Antibody variants against SdhE from Aliivibrio fischeri

The site on the FAD assembly factor SdhE from Aliivibrio fischeri posed a problem of mixed chemistry. Its helices and loops presented methionine, leucine, valine and phenylalanine side chains among charged groups, so an antibody Fv had to cover nonpolar surface without burying polar atoms that lacked partners.

Target sequence: MYSAEEKARVKWACRRGMLELDVVIMPFFDECFEELTEAEQQAFVSLLECDDPDLFTWVMGHGRSDNLAHASMVDKIVEHNLSKLR

Starting heavy and light variable domains: VH: QVQLQQSGPRLVRPSQTLSLTCAISGDSVSRRGAFWSWIRQSPSRGLEWLGRTVYLTQWYDDYAVSVKSRITVNPDTSRNQFTLQLNSVTPEDTALYYCARSPFGTGRFSGEFDYWGQGTLVTVSS VL: QSALTQPASVSGSPGQSITISCTGTSSDVGVLDHVSWYQQHPDKAPKVLLYEVSKRPSGVSSRFSGSKSGNTASLTISGLQAEDQADYHCSSLIFGLGTVFGGGTKLTVL

The predicted pose of the binder on its target:
Amino acid sequence: MYSAEEKARVKWACRRGMLELDVVIMPFFDECFEELTEAEQQAFVSLLECDDPDLFTWVMGHGRSDNLAHASMVDKIVEHNLSKLR
Amino acid sequence: QVQLQQSGPRLVRPSQTLSLTCAISGDSVSRRGAFWSWIRQSPSRGLEWLGRTVYLTQWYDDYAVSVKSRITVNPDTSRNQFTLQLNSVTPEDTALYYCARSPFGTGRFSGEFDYWGQGTLVTVSS
Amino acid sequence: QSALTQPASVSGSPGQSITISCTGTSSDVGVLDHVSWYQQHPDKAPKVLLYEVSKRPSGVSSRFSGSKSGNTASLTISGLQAEDQADYHCSSLIFGLGTVFGGGTKLTVL
């Protein structure tokens, strides 16, 4: 379970400075992070430690992480944001 | 100092391939994190982003859904340029075509198009 | 419904201020944090005026300012001048669609 201070630090880490990442990761955190399971929250936080080129590759559908928890979390992030187009 | 110079034919027949070239001076097409896009403009659709190429760990391409089945954007590092190929054109592809750059990685992460080519009016007609 | 909507035209007199809107849907809130604005004179390529809602590139007059409220971004031009007569475009990146432009706004200086 994340404290308010810990959630603020996670939110800060969501800002990547790469536009393609900012428009996907930041809204997912704001809209979904609180409702994730603890294991999913840990996977999300761990995913944020990856490099921006890797995150870009995964989010844009050009590749997939060998880390299954990260790959599953990317799927959730992408599906959440694509669902907004409907 | 960055300049984008476009070239290519202005008249293309329906069902053929539209091909345009954007030559870059003052920057490198392979500069890590610089995005190189094609954008077109028509009275009926306004400005329409078509696709882009970028070098990060390798080359990646992303295309607008409306043209994804027909478009290819290719970098050419040896000539410091990038090209647009749009297959199976129809009169609806008649437009003013621009190439443009979006910067990345210099502390500026906006996605704006800061340099544009001069534009090439392409007419698709029999 | 992911389009960015702009008024087709606006007009003003020299010295006045005018505002041009760019409206997305409410589901696009994060998208409007990265709105860019372009000025385009006839027969010229677009030129960036603002990025990240309100930031000006070097060489762009402080008469151009930007803001955001809810799902609407705004470009304000103060002290209107004849050379401001042009088309104005907003744009943003929408995940799944790529870069999207508004329909454009023709500004007439009376």

All structures and outcomes here were computed rather than measured, and real binding may differ. Residues were numbered sequentially along each chain. Each round compared one mutation with the parent sequence, meaning the best design up to that point, and only mutations giving a predicted gain were carried forward.

(1) Tyrosine was tested in place of light Phe95, a CDR-L3 residue that lay against target Val24, Val59, Val78, Asn81 and Leu82. The result was a predicted loss. The pose shifted, and the tyrosine instead met target Arg15, Asp22, Val23 and Met26. The original, largely nonpolar patch probably accommodated a hydroxyl group poorly.

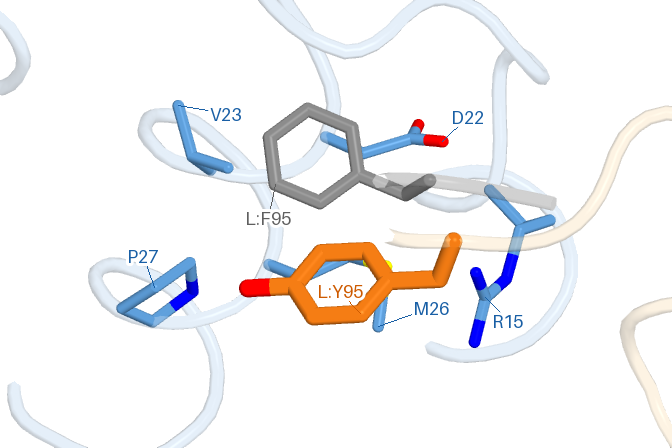
Tyrosine (orange) in place of light Phe95 (gray), with target Arg15, Asp22, Val23, Met26 and Pro27 in blue and the old binder overlaid on the new pose. In every panel, a dashed line is a polar contact in that particular model; a bond that most other predictions lack is treated as absent in the text.

(2) Serine was introduced in place of heavy Phe109 in CDR-H3, whose ring had rested on target Met18. A large predicted gain followed, and the mutation entered the parent sequence. In a shifted pose, the serine formed a main-chain hydrogen bond with target Gly17 and also bonded to the backbone of target Leu19, while heavy Phe104 left target Met18. Exchanging a purely nonpolar contact for hydrogen bonds may have seated the loop better, although the movement made the cause hard to isolate.

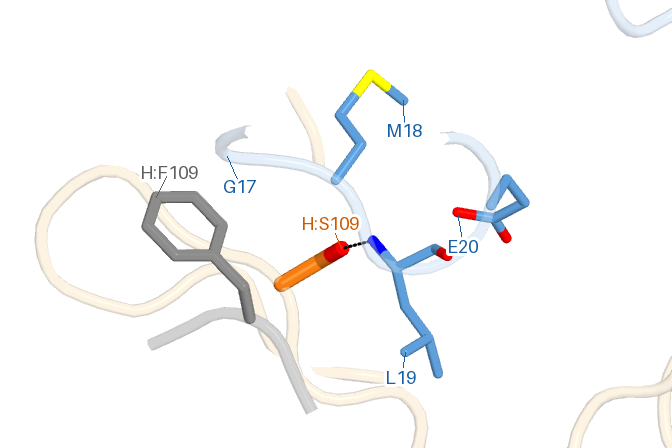
Serine in place of heavy Phe109, with target Gly17, Met18, Leu19 and Glu20.

(3) This round put leucine in place of heavy Tyr60 in CDR-H2, which contacted target Phe56, Thr57 and His62 and hydrogen-bonded to that threonine. The mutation gave a slight predicted loss and was set aside. Leucine still touched target Phe56 and His62 but no longer reached Thr57. A new bond from the heavy Asp61 backbone to target His62 may have offset much of the cost.

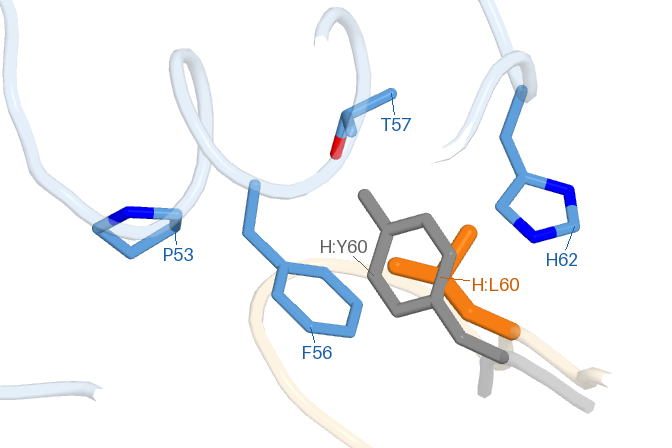
Leucine in place of heavy Tyr60, with target Pro53, Phe56, Thr57 and His62.

(4) Glutamine was tried in place of heavy Arg108 in CDR-H3. The arginine touched target Gly17 and formed a salt bridge with target Asp22, while lying near the similarly charged target Arg15. The outcome was a predicted loss. Glutamine only grazed target Gly17, and neighbouring heavy Ser109 lost its bonds to the target backbone, although heavy Ser110 gained bonds to target Leu19 and Glu20. This rearrangement of the loop may have mattered more than the missing salt bridge itself.

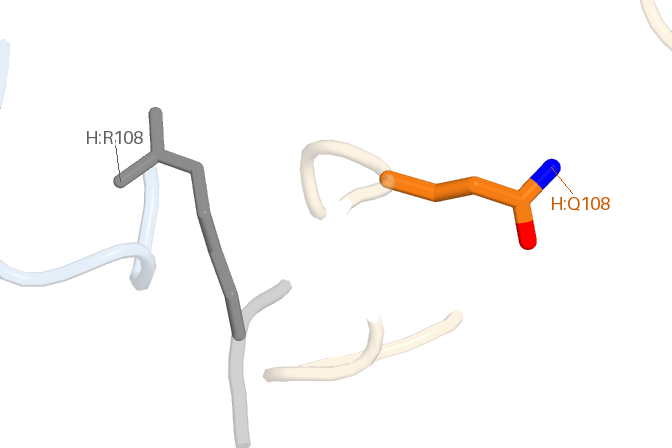
Glutamine in place of heavy Arg108, with the old binder overlaid on the new pose and no target residue near enough to be drawn.

(5) Tyrosine was introduced in place of light Leu93, a CDR-L3 residue in contact with target Leu19 and Glu20. This produced a predicted gain and was retained. The tyrosine kept those contacts and also reached target Val23, suggesting that a broad aromatic ring covered this face of the helix better than leucine did.

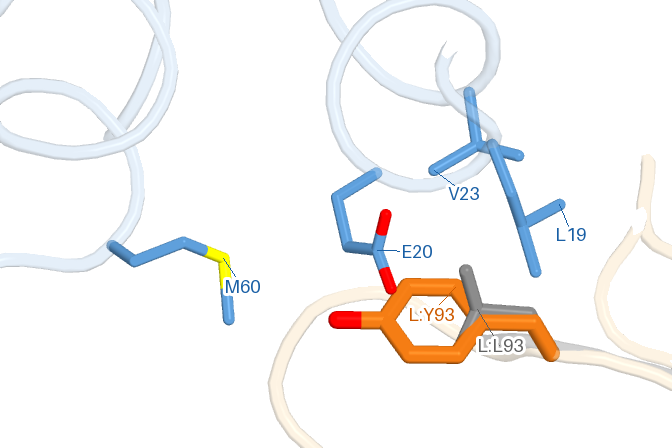
Tyrosine in place of light Leu93, with target Leu19, Glu20, Val23 and Met60.

(6) Leucine in place of heavy Tyr60 was tested again, now alongside light Tyr93. As before, heavy Tyr60 touched target Phe56, Thr57 and His62 and hydrogen-bonded to the threonine. A slight predicted gain brought the mutation into the parent sequence. Leucine again gave up target Thr57, while heavy Leu56 gained contact with target Pro53. The small, opposite outcomes suggested that leucine and tyrosine were closely matched here, with the surrounding sequence perhaps tipping the balance.

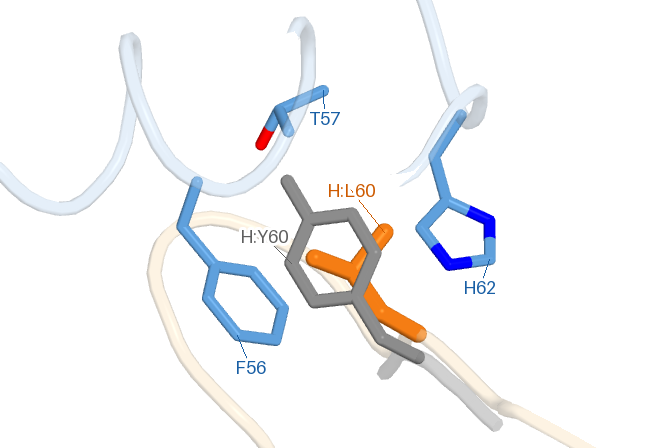
Leucine in place of heavy Tyr60, with target Phe56, Thr57 and His62.

(7) The next mutation was tyrosine in place of light His34, which sat in CDR-L1 against target Leu19. The prediction was essentially unchanged, so histidine stayed. Tyrosine kept that contact and hydrogen-bonded to target Asp22, while heavy Leu56 lost target Met18. The added bond may only have repaid the cost of displacing water from the carboxylate.

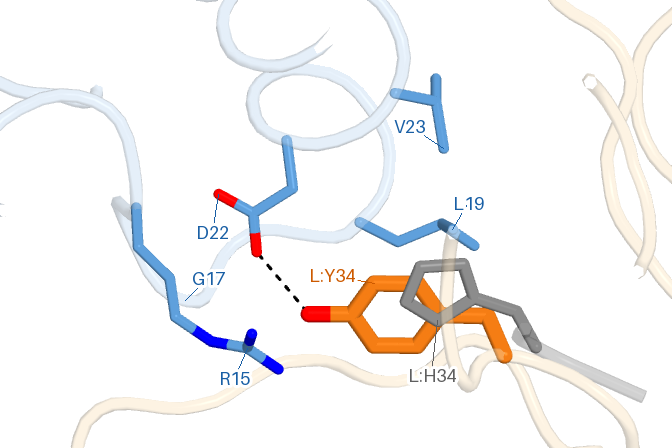
Tyrosine in place of light His34, with target Arg15, Gly17, Leu19, Asp22 and Val23.

(8) Arginine was tested in place of light Gly30, a CDR-L1 residue with no consistent target contact. The variant showed a predicted gain and became the parent sequence. Arginine lay along target Pro27 and Asp30 and formed salt bridges with target Asp30 and Glu31. It also approached the positive target Lys84, which now paired with light Asp28. Extending the interface through complementary charges probably outweighed that repulsion.

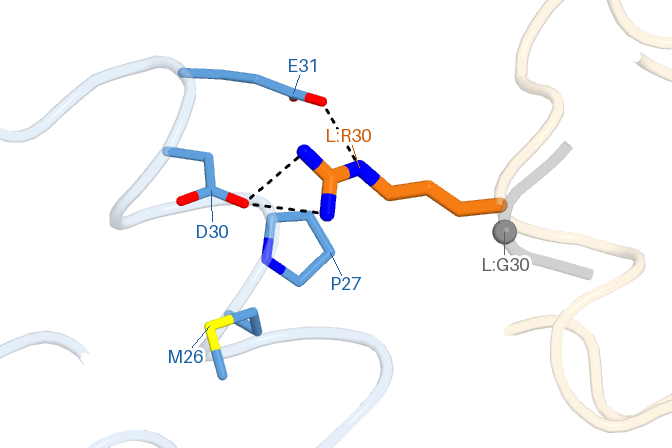
Arginine in place of light Gly30, with target Met26, Pro27, Asp30 and Glu31.

(9) This round put tyrosine in place of light Leu97, which leaned on target Leu85 from CDR-L3. A predicted loss resulted. Tyrosine touched the same residue, but light Phe95 lost contact with target Met60, and heavy Arg108 approached target Arg15. Because CDR-H3 also gained backbone bonds to target Gly17, the contacts offered no clear explanation.

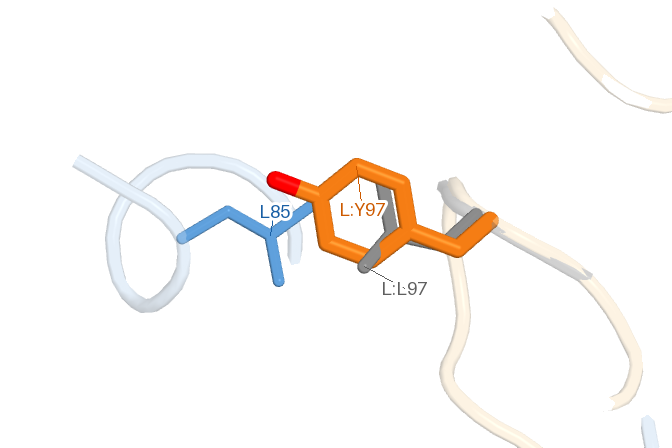
Tyrosine in place of light Leu97, with target Leu85.

(10) Lysine was introduced in place of heavy Asp61 in CDR-H2, whose backbone hydrogen-bonded to target His62. Neither a gain nor a loss was predicted, and aspartate was kept. The bond survived the charge reversal, presumably because it depended on the main chain alone.

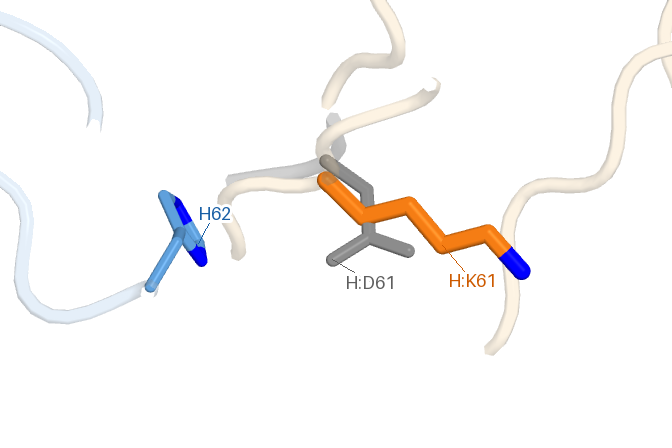
Lysine in place of heavy Asp61, with target His62.

(11) Arginine was tried in place of heavy Ser109, which by then made main-chain hydrogen bonds with target Gly17 and Leu19. The predicted effect was neutral. Arginine only brushed target Gly17, Met18, Leu19 and Asp22, but heavy Gly105 formed a backbone bond with target Gly17. The loop seemed able to compensate by pairing through another residue.

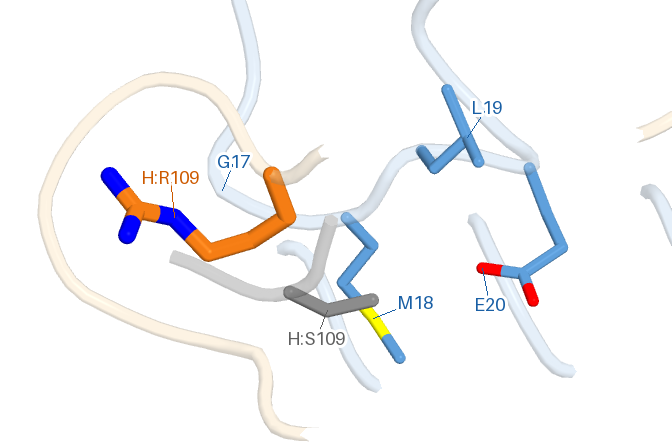
Arginine in place of heavy Ser109, with target Gly17, Met18, Leu19 and Glu20.

(12) Tryptophan was tested in place of light His34, which still touched target Leu19. The variant was predicted to be about level with the parent sequence. The larger ring spread across target Leu19, Asp22 and Val23, while light Phe95 lost target Met60. As with tyrosine, extra contact from this position apparently brought little net benefit.

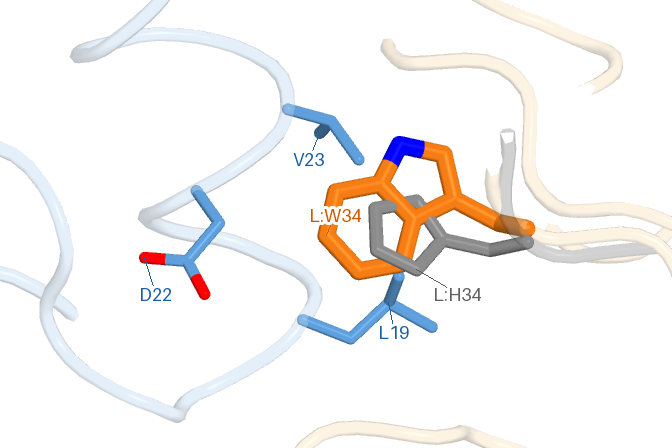
Tryptophan in place of light His34, with target Leu19, Asp22 and Val23.

(13) The next mutation was asparagine in place of light Tyr93, whose ring covered target Leu19, Glu20 and Val23. It caused a large predicted loss. Asparagine reached only target Leu19; elsewhere, heavy Leu56 lost target Met18 and light Phe95 lost target Met60. A short, polar amide was probably ill suited to covering the nonpolar parts of this helix.

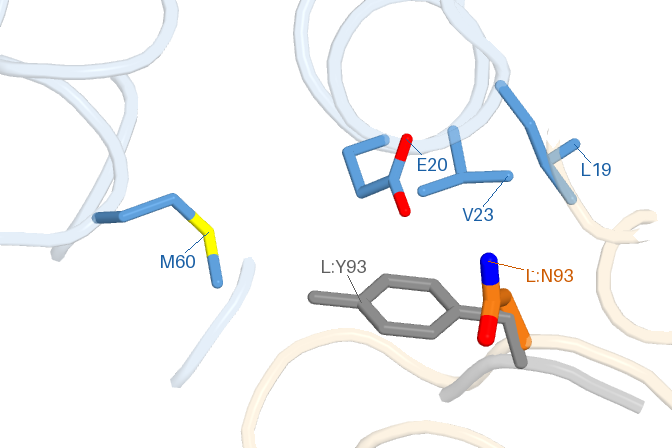
Asparagine in place of light Tyr93, with target Leu19, Glu20, Val23 and Met60.

(14) Proline was introduced in place of heavy Arg108, which now hydrogen-bonded to the backbone of target Arg16 and formed a salt bridge with target Asp22. No appreciable change was predicted, and arginine remained. Proline gave up both interactions and rested on target Gly17, while heavy Ser109 gained packing against target Met18 and Leu19. That closer fit may have made up for the lost polar contacts.

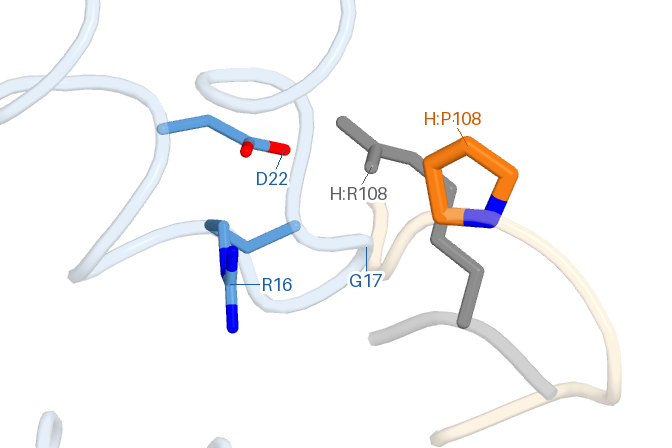
Proline in place of heavy Arg108, with target Arg16, Gly17 and Asp22.

(15) Glutamine in place of heavy Arg108 was retested in the current parent sequence, where the arginine engaged target Arg16 and Asp22. The prediction scarcely moved. Glutamine again made only marginal contact with target Gly17, but unlike in round 4, heavy Ser109 kept its backbone bonds. The salt bridge thus appeared dispensable when the adjoining loop stayed in position.

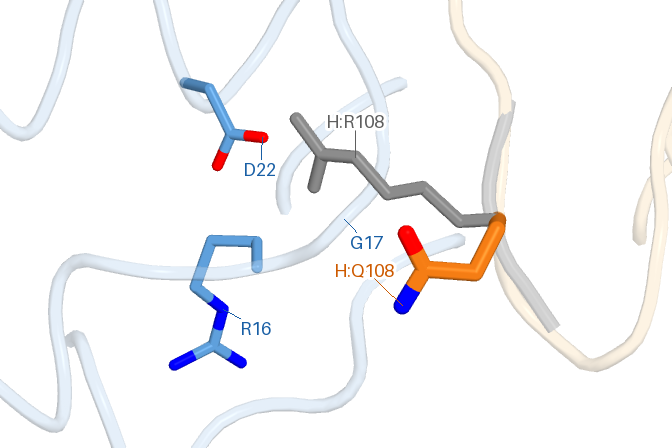
Glutamine in place of heavy Arg108, with target Arg16, Gly17 and Asp22.

(16) This round put tyrosine in place of heavy Ser109, the backbone partner of target Gly17 and Leu19. There was no clear predicted gain or loss, so serine stayed. Tyrosine lay along target Gly17 through Glu20 and hydrogen-bonded to the glutamate. Since arginine was also tolerated, small size was evidently not required in this background. A capacity for polar contacts may have distinguished these residues from the original phenylalanine.

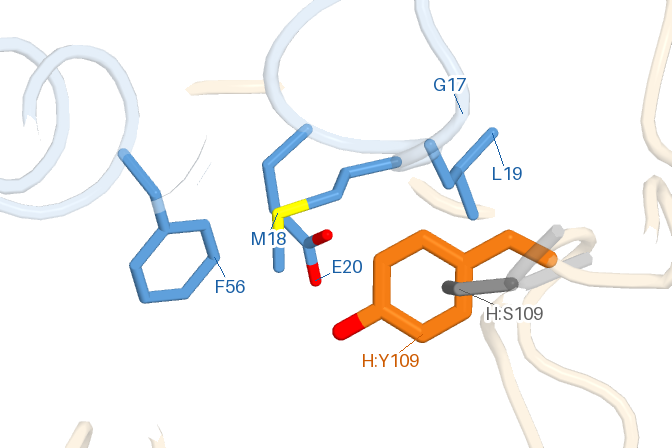
Tyrosine in place of heavy Ser109, with target Gly17, Met18, Leu19, Glu20 and Phe56.

(17) Phenylalanine was tried in place of light Tyr93, which contacted target Leu19, Glu20 and Val23. The two were predicted to be about equivalent, leaving the parent sequence unchanged. Phenylalanine covered the same residues, implying that the ring mattered more than its hydroxyl.

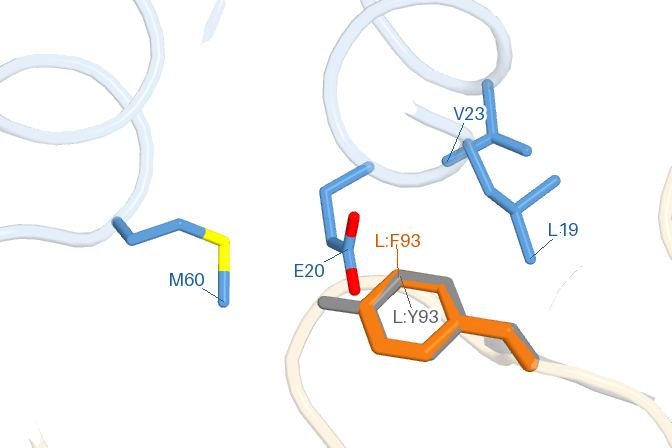
Phenylalanine in place of light Tyr93, with target Leu19, Glu20, Val23 and Met60.

The best design overall was the parent sequence established in round 8. It carried serine in place of heavy Phe109, leucine in place of heavy Tyr60, tyrosine in place of light Leu93 and arginine in place of light Gly30. Together these gave a large predicted gain over the starting design, and the interface was modelled with confidence.

Final sequence: VH: QVQLQQSGPRLVRPSQTLSLTCAISGDSVSRRGAFWSWIRQSPSRGLEWLGRTVYLTQWLDDYAVSVKSRITVNPDTSRNQFTLQLNSVTPEDTALYYCARSPFGTGRSSGEFDYWGQGTLVTVSS VL: QSALTQPASVSGSPGQSITISCTGTSSDVRVLDHVSWYQQHPDKAPKVLLYEVSKRPSGVSSRFSGSKSGNTASLTISGLQAEDQADYHCSSYIFGLGTVFGGGTKLTVL

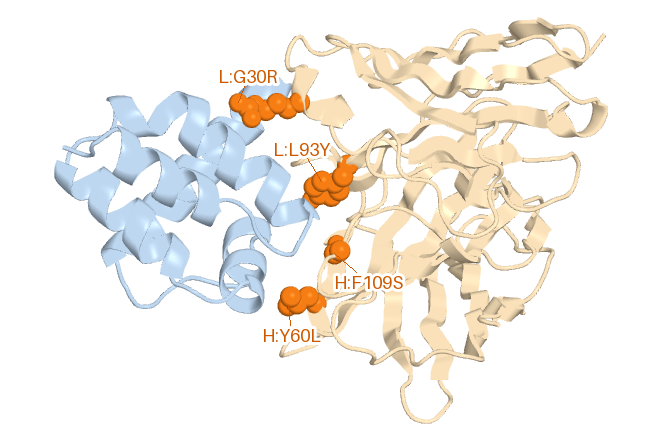
The whole final complex, with the target in pale blue, the binder in pale orange and the side chains that differ from the start as orange spheres.

On the light chain, the predictions favored hydrophobic coverage of the target helices by CDR-L3. This meant an aromatic ring at light position 93 over target Leu19, Glu20 and Val23, phenylalanine at light 95 against the patch around target Val24, Val59, Val78 and Leu82, and leucine at light 97 beside target Leu85. They also favored arginine at light 30, facing the acidic target Asp30 and Glu31.

On the heavy chain, they favored a CDR-H3 able to hydrogen-bond along target Gly17 through Glu20, with serine at heavy 109 and arginine or tyrosine as comparable alternatives. Leucine and tyrosine served similarly at heavy 60, and heavy 108 tolerated substitution only in the later background. Heavy Phe35 and Leu56 covered target Met18 and Phe56, and heavy Arg52 paired with target Glu20, although these positions were never varied.

Larger rings at light 34 and charge reversal at heavy 61 offered no predicted advantage. The choices to avoid, according to the predictions, were a short polar residue such as asparagine at light 93, tyrosine at light 95 or 97, and phenylalanine at heavy 109.